The starting design is an 85-residue helical minibinder set against a loop-rich surface of its target, a formylglycine-generating enzyme family protein from Gammaproteobacteria.

Target sequence: MQWVTRLRRTLPAGLAISAALACGCVGPAAPGAPGMLLVPGGEFTMGANDGLPYEGPAHTVALDDFLLDRHEVTNAQYAEFADATGHVTESERLGWSGVFDPRRGGWTRGDGADWRHPSGPGSSHRDMDDYPVVHVSWFDAAAYCEWRGARLPTEAEFEYAARGGVADARYAWGDQLTPGGAHQANLWQGEFPVRDGGQDGFSGLAPVGTFPPNGFGFLDLTGNVWEWVQDWYAADYFLYSPRKNPKGPAGGTQKVHRGGSWLCSENYCRGYRLEARMMTPPDSGLNNLGFRCAADPRS

Starting binder: MKRKLTKEEKEVINKALKWWDPDYDEKDLEEFLELDSEDQKLFMGGGHNLKDVLTVYLHYLEKKEKKDEKTKKEIEIIKEVLKDI

This is the structural model for those sequences.
């Protein structure tokens, strides 16, 4: 029997994840545990002093144990949620989402784009069951995780898992972007936005788990899609972050996302760096932005 | 508060904005400064306003191991600008 302890029906719709964070109850079993790995709690250095200004200062964070999905939530998994609940995403309700269009070399308002139609009305998520779901807002992602008895990871939990137990590495796999010529993540190769060379085997999304796991066994925490985290964004948050289990600022206008995407390259988006942070309004969808869930193992 | 900025204050602001975003063009300064804080976030650097940039740049300058007289002056200028925004 599943037990859901974090949220009550009395919490506001469109749900302040802050309310979920305020829940002091965790069920007797870790909900959403199938497909998740346990990350033992510990200390790590979060951020960097040699990155972009808002990627620092580097600071010590201490985390409790948590569970994290091995890979991004897939179209097949999201379809189960949508079918069970009748959930209508923000992009479906608005009738548009953000689409990067390689032919124009830029971002467009993708009329009719949503998670079922990733490039707009002529496209389909059919045959993409194992691809990460995209065009999901932060609210859509949070609703999925809650339905599953889970939550979004915090920014600190994401970075800790992405570092994979490797101190001082530039990337999750070491100090070289392509060690021995081997691609470790789905990124853009070539001059952005002119042409994606596709040397990693993909132009656009890849199926989850195509690339090697990191030191903790997680897949795709770097590249493929950016991933929503729970936190509100503030450029200066690392200056005043609490040491223990930071949850981000109490409010804001944009939510954090991490990990980088298939659009990231040296001359556009360097989101494949472990310290890289991005932010987007929580009601937005993009064709390179998805998520994974986290959970507390036991109360 | 909106007030007339000195040439020296604008020079320090341009330096902070260029440090924040290497693609920043100083020709955009006057247009950027006329925006309110929320519209600055839409214009500049994917969600950052002048207060964000100057707050973090001030910290960066204050943490420098060696500070010449130019840097010490820039710190004072940033502190004064931050009082007005």
């Amino acid at each position: 029997m599943q037990w859901v302890t974090r949220l009550r029906r009395t919490l506001p719709a469109g749900l302040a994840i802050s309310a979920a964070l305020a829940c002091g109850c965790v069920g007797p079993a870790a909900p959403g545990a199938p497909g998740m790995l346990l990350v033992p709690g510990g200390e790590f250095t979060m951020g960097a002093n040699d990155g972009l200004p808002y990627e620092g200062p580097a600071h010590t964070v201490a985390l409790d144990d948590f569970l994290l999905d091995r890979h991004e939530v897939t179209n097949a998994q999201y379809a189960e949620f949508a079918d069970a609940t009748g959930h209508v995403t923000e992009s479906e309700r608005l009738g548009w989402s953000g689409v990067f269009d390689p032919r124009r070399g830029g971002w467009t308002r993708g009329d009719g784009a949503d998670w079922r139609h990733p490039s707009g009305p002529g496209s389909s998520h059919r045959d993409m069951d194992d691809y990460p779901v995209v065009h999901v807002s932060w609210f859509d992602a949070a609703a999925y995780c809650e339905w599953r008895g889970a939550r979004l990871p915090t920014e600190a939990e994401f970075e800790y898992a992405a570092r994979g137990g490797v101190a001082d590495a530039r990337y999750a796999w070491g100090d070289q972007l392509t060690p021995g010529g081997a691609h470790q993540a789905n990124l853009w190769q070539g001059e952005f936005p002119v042409r994606d060379g596709g040397q990693d085997g993909f132009s656009g999304l890849a199926p989850v788990g195509t690339f090697p796991p990191n030191g903790f066994g997680f897949l795709d925490l770097t590249g493929n899609v950016w991933e929503w985290v729970q936190d509100w964004y503030a450029a200066d948050y690392f200056l005043y972050s609490p040491r223990k289990n930071p949850k981000g600022p109490a409010g804001g206008t944009q939510k954090v996302h991490r990990g980088g995407s298939w659009l990231c390259s040296e001359n556009y988006c360097r989101g494949y760096r472990l310290e890289a942070r991005m932010m987007t309004p929580p009601d937005s969808g993009l064709n390179n932005l998805g998520f994974r869930c986290a959970a507390d193992p036991r109360s | 508060m909106k007030r007339k900025l000195t040439k020296e204050e604008k020079e320090v602001i341009n330096k902070a904005l260029k440090w924040w975003d290497p693609d920043y063009d100083e020709k955009d300064l006057e247009e950027f400064l006329e925006l309110d804080s929320e519209d600055q976030k839409l214009f500049m650097g994917g969600g950052h306003n002048l207060k964000d940039v100057l707050t973090v740049y001030l910290h960066y300058l204050e943490k420098k191991e060696k500070k010449d007289e130019k840097t010490k002056k820039e710190i004072e200028i940033i502190k004064e600008v931050l009082k007005d925004i």

In the binder's first helix, W19 and W20 rest on target P53, and W20 also meets target Y54. Binder loop residue H48 lies against target Y54 and Y233, hydrogen-bonding to the latter. Along binder helix 4, D52 meets target A235, V56 covers target P53, A235 and D236, and H59 leans on target L239.

All structures and binding effects here are computed, not measured, and may be mistaken. Each round changes binder residues in the reference, the best design so far.

## Round 1

What do G47->A, T55->R and H59->Y do?

Prediction: The modelled interface deteriorates. In the reference, G47 grazes target Q254, T55 grazes target D236, and H59 meets target L239. The variant cannot be placed reliably, so contacts cannot explain the loss.

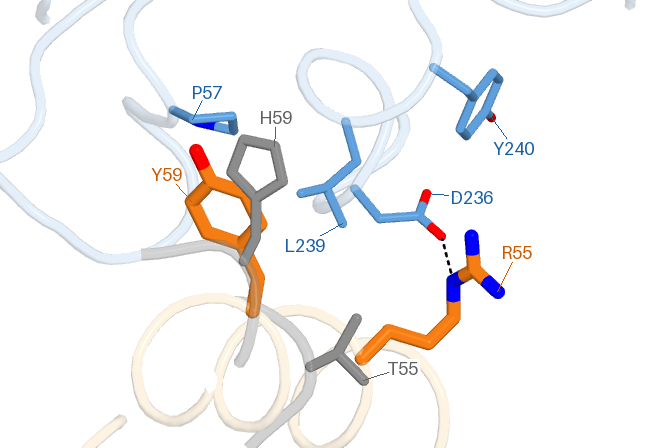
H59->Y and T55->R near target P57, D236 and L239, with old side chains gray, new ones orange and target residues blue. Throughout, dashed lines are the polar contacts of just the one model drawn; the description keeps to bonds found in a majority of the models.

## Round 2

How do E38->Y, V56->I and E69->D fare?

Prediction: The variant is predicted to bind worse. Only V56 had steady contacts, with target P53, A235 and D236, but without a dependable new pose no single change can be blamed.

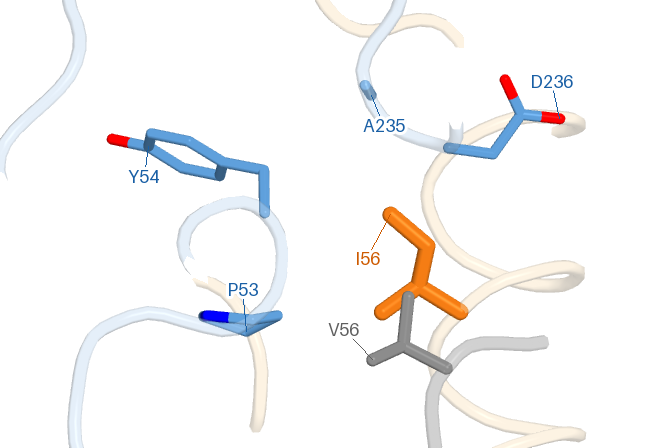
V56->I beside target P53, Y54, A235 and D236.

## Round 3

What follows from W19->E and H48->W?

Prediction: Predicted binding is reduced, and the binder's placement is uncertain. An acid may be a poor substitute for the ring on target P53, and tryptophan may not fit where histidine bonded to target Y233.

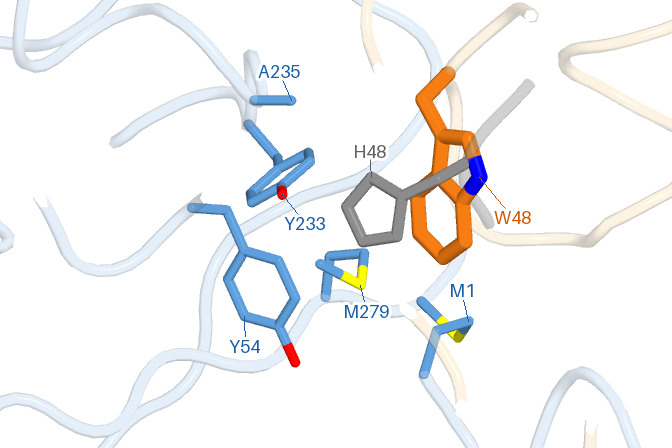
H48->W near target Y54, Y233, A235 and M279.

## Round 4

What about W20->F, S37->E and G47->F?

Prediction: The modelled interface deteriorates, with no trustworthy pose. The ring that covered target P53 and Y54 shrinks, and the loop glycine near target Q254 becomes bulky; either could matter. S37 had no steady contact.

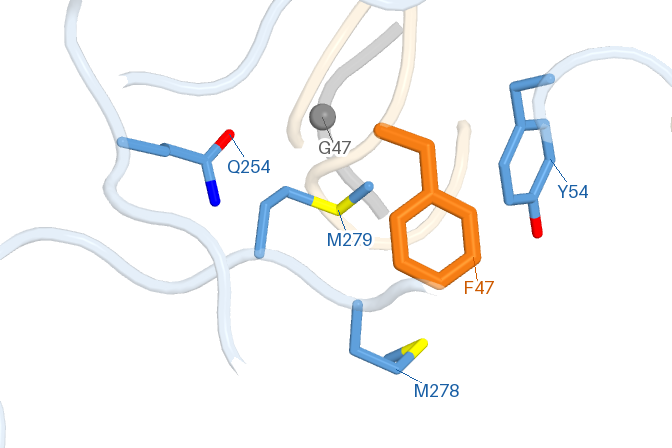
G47->F, overlaid on the earlier pose, near target Y54, Q254, M278 and M279.

## Round 5

What happens with G46->I and D52->A?

Prediction: This pair is predicted to bind worse. G46 brushed target M279, and D52 lay against target A235. Isoleucine might restrict the binder's loop, but no clear arrangement emerges to confirm that.

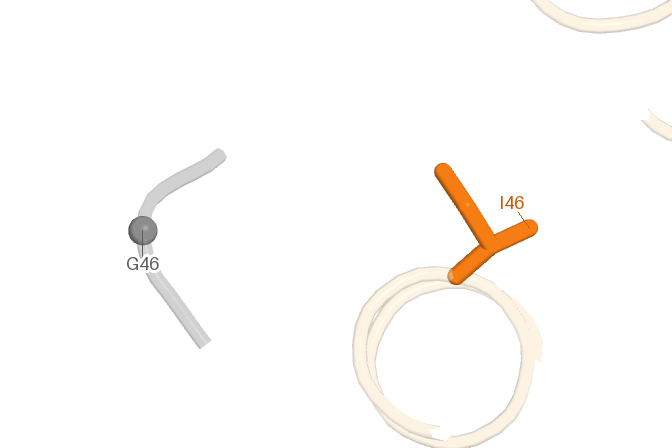
G46->I, overlaid on the earlier pose, with no target residue close enough to draw.

## Round 6

How does the binder respond to H48->F, D52->N and T55->S?

Prediction: Predicted binding is reduced. Phenylalanine cannot make histidine's hydrogen bond to target Y233, while the other changes alter residues beside target A235 and D236. The new contacts are unresolved, leaving the cause open.

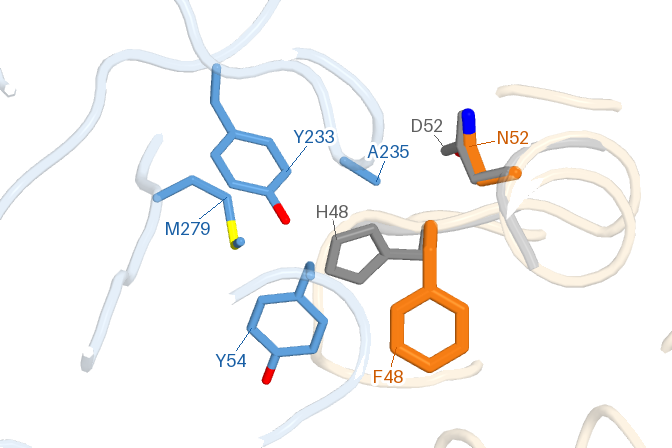
H48->F and D52->N, overlaid on the earlier pose, near target Y54, Y233 and A235.

## Round 7

What comes of H48->L, D52->W and T55->R?

Prediction: The modelled interface deteriorates. Leucine offers target Y233 no side-chain hydrogen bond, and larger residues replace those beside target A235 and D236. Crowding is possible, though the pose is too uncertain to tell.

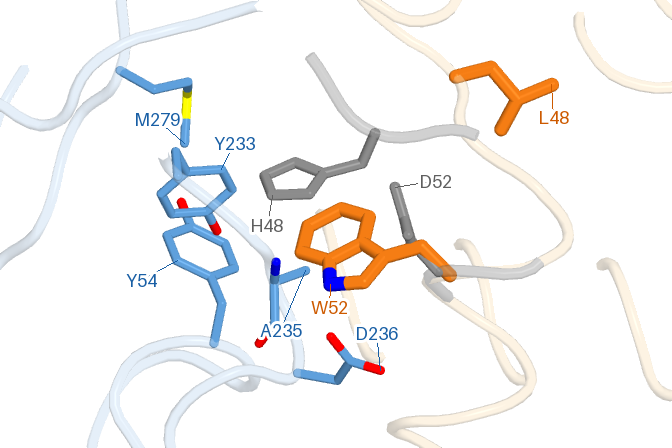
H48->L and D52->W, overlaid on the earlier pose, near target Y233, A235 and D236.

## Round 8

What is the effect of W20->V, E38->Q and H59->V?

Prediction: The design is predicted to bind worse and finds no reliable placement. Short valines replace the rings on target P53, Y54 and L239, plausibly covering less surface. E38 had no steady partner.

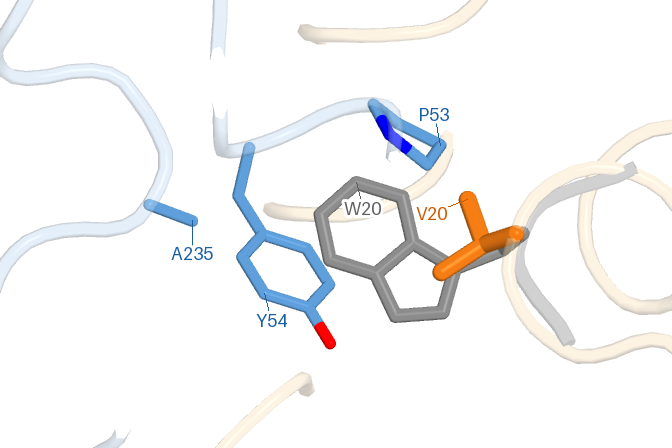
W20->V, overlaid on the earlier pose, beside target P53, Y54 and A235.

## Round 9

What do H48->G and H59->Y do?

Prediction: The modelled interface improves greatly, and this design becomes the reference. G48 gives up the contacts with target Y54 and Y233 and only grazes target A235. Y59 keeps target L239 and also reaches target P57.

The binder shifts: E38 hydrogen-bonds to target T253 and the G46 backbone to target Y233, although D52 comes near the like-charged target D236. Removing the side chain at 48 may let the loop settle while tyrosine covers more nonpolar surface, but neither change is tested alone.

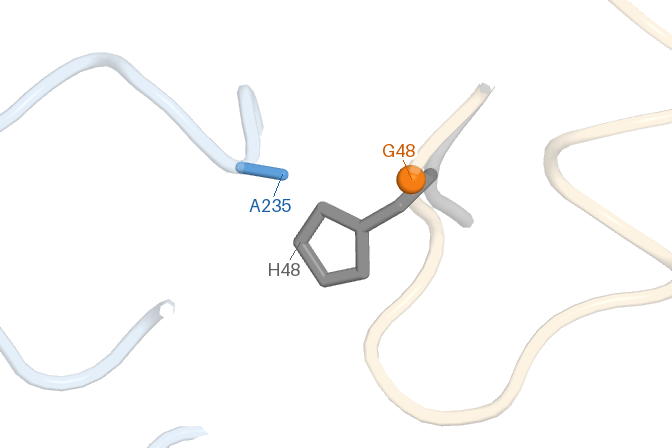
H48->G beside target A235, with the old binder overlaid on the new pose.

## Round 10

How do G47->A, T55->R and V56->I fare?

Prediction: Predicted binding is improved, and all three are carried forward. Glancing contacts become definite: A47 rests on target Y54 and bonds through its backbone to target Y233, while R55 forms a salt bridge with target D236. I56 keeps target D236 and adds target A235. As the pose shifts, the G46 backbone bond moves from target Y233 to Q254, and binder Y60 meets target N49.

Each change appeared in a losing combination in round 1 or 2, suggesting that its value depends on its neighbours.

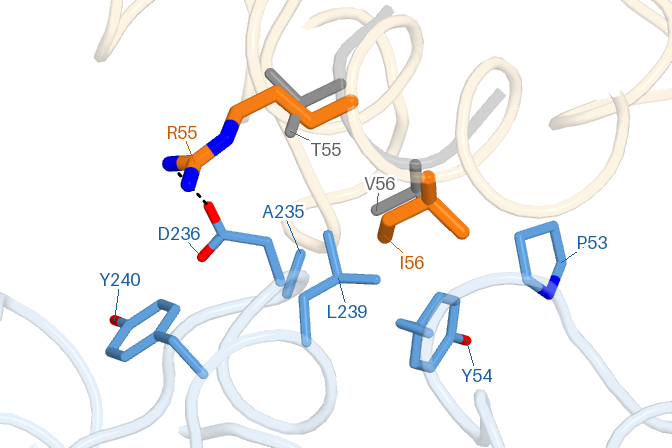
V56->I and T55->R near target P53, A235, D236 and L239.

## Round 11

What follows from W19->K and A47->F?

Prediction: The variant is predicted to bind far worse. K19 only skims target P53, where tryptophan lay against it. F47 keeps alanine's contacts and adds target M278 and M279, but G46 loses its bond to target Q254. Binder I56 and Y60 also find new partners, so added contacts apparently fail to offset the lost ring or a disturbed loop.

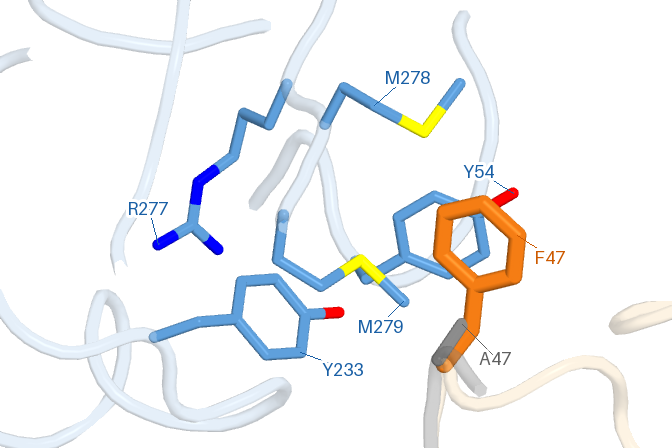
A47->F among target Y54, Y233, M278 and M279.

## Round 12

What about D52->E, R55->V and I56->V?

Prediction: Predicted binding is reduced. E52 gains a hydrogen bond to the backbone of target A235 but remains near the negative target D236. V55 loses the salt bridge and V56 loses target A235, which probably outweighs that gain.

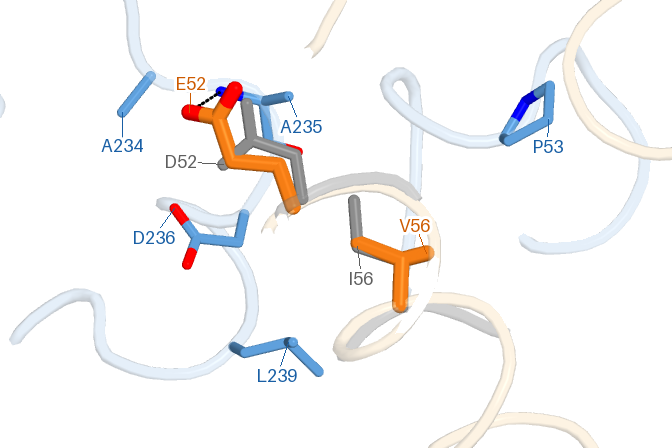
I56->V and D52->E near target A235 and D236, with the old binder overlaid on the new pose.

## Round 13

What happens with E38->D, A47->L and Y60->V?

Prediction: The modelled interface deteriorates sharply, leaving no dependable pose. E38 only brushed target T253. Leucine may be too large for alanine's place by target Y54 and Y233, and valine cannot reproduce Y60's hydrogen bond to target N49.

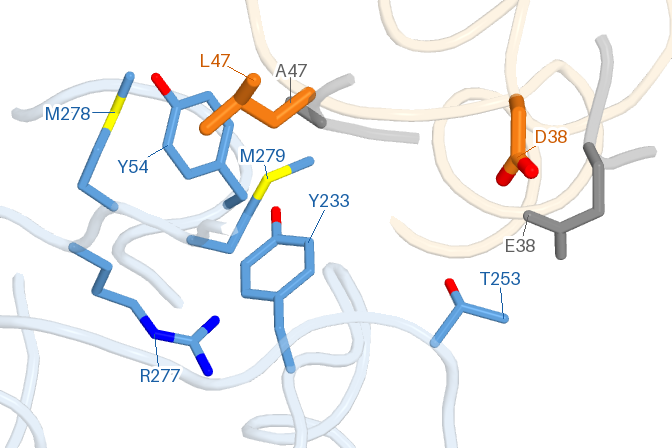
A47->L and E38->D near target Y54, Y233, T253 and M279.

## Round 14

What comes of I56->L and Y59->D?

Prediction: Predicted binding is greatly reduced. L56 adds target Y54 and L239, but D59 loses target P57, and binder Y60 parts from target N49. A short acid likely suits the nonpolar patch of target P57 and L239 poorly.

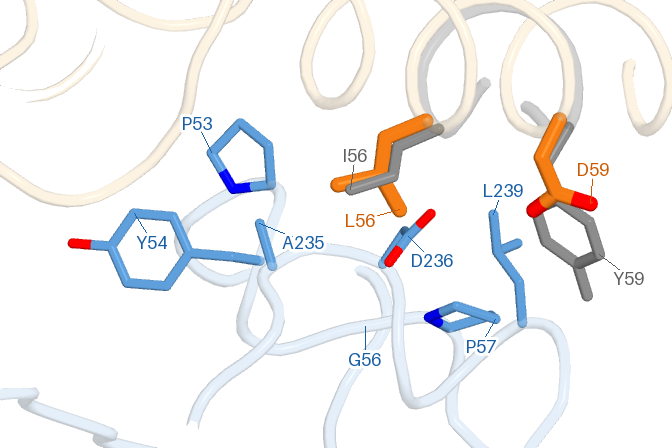
I56->L and Y59->D near target Y54, P57, D236 and L239.

## Round 15

What is the effect of E38->N, G46->L and R55->Y?

Prediction: This design is predicted to bind much worse. N38 gains a hydrogen bond to target T253, but L46 loses the backbone bond to target Q254, and Y55 lies against target D236 and L239 without a salt bridge. The binder shifts, taking Y59 off target P57 and Y60 off target N49. These losses may act together.

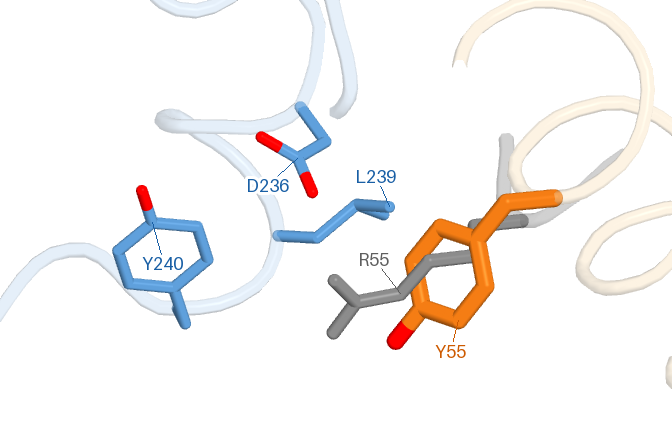
R55->Y beside target D236, L239 and Y240.

## Round 16

How does the binder respond to P22->K, D28->E and L42->E?

Prediction: The modelled interface improves, making this the new reference. None of these positions steadily touches the target before or after, so their contacts do not explain the gain. Elsewhere, binder K41 replaces G46 in bonding to target Q254, A47 gains target M279, and I56 trades target A235 for P53.

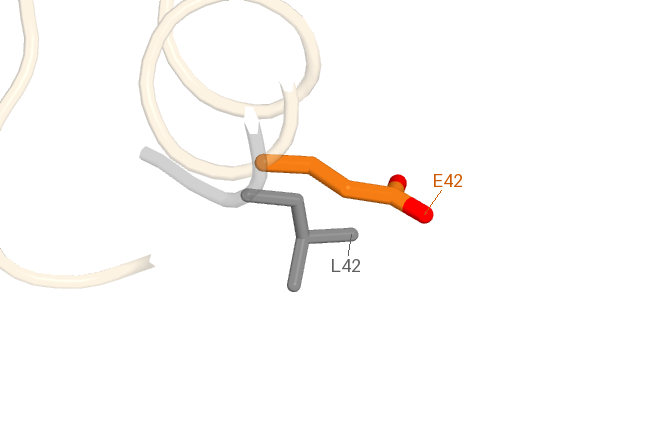
L42->E, with no target residue close enough to draw.

## Round 17

What do D52->E, R55->T and K70->E do?

Prediction: Predicted binding is reduced. E52 again bonds to the backbone of target A235, while T55 gives up the salt bridge to target D236. Position 70 has no steady contact either way. Among other rearrangements, K41 loses target Q254 and Y60 loses target P57. The missing bridge is a plausible cause, but here and in round 12 it comes with D52->E.

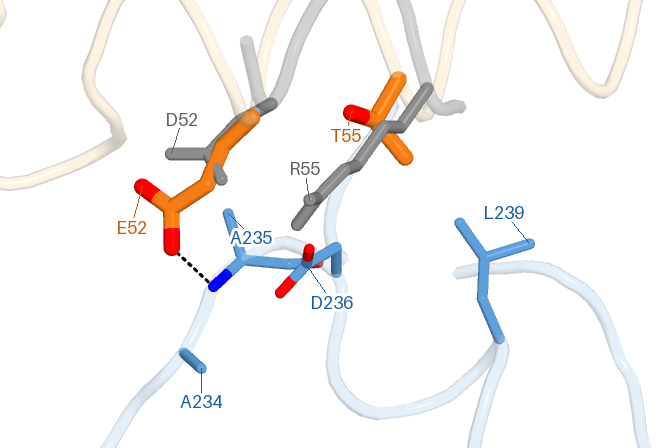
D52->E and R55->T near target A235, D236 and L239.

## What does this target want from a binder?

The best design is that of round 16, predicted to bind far better than the start. It carries P22->K, D28->E, L42->E, G47->A, H48->G, T55->R, V56->I and H59->Y.

Final binder: MKRKLTKEEKEVINKALKWWDKDYDEKELEEFLELDSEDQKEFMGGAGNLKDVLRIYLYYLEKKEKKDEKTKKEIEIIKEVLKDI

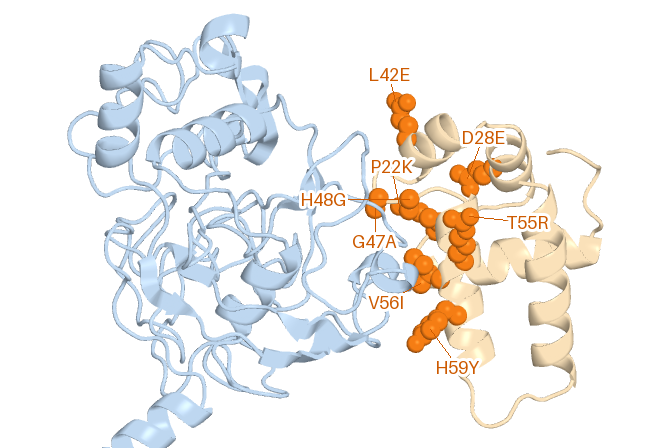
The final complex, with the target pale blue, the binder pale orange and side chains that differ from the start as orange spheres.

The predictions favor aromatic rings over the target's prolines: binder W19 and W20 on target P53, with W20 also on target Y54, and binder Y59 and Y60 on target P57. Y59 also covers target L239, and Y60 hydrogen-bonds to target N49.

In the binder's loop they favor small residues: glycine at 46 and 48, and alanine at 47, which fits against target Y54 and M279 while its backbone bonds to target Y233. Binder K41 supplies a hydrogen bond to target Q254. On helix 4 they favor positive R55 opposite target D236 and branched, nonpolar I56 against target P53 and D236. Binder D52 remains on target A235 despite the like charge nearby.

Designs are predicted to bind worse when they add bulk at 46 or 47, swap the interface rings for small or charged residues, or lose the salt bridge at 55. Because the changes always come in groups, these preferences are inferences from combinations.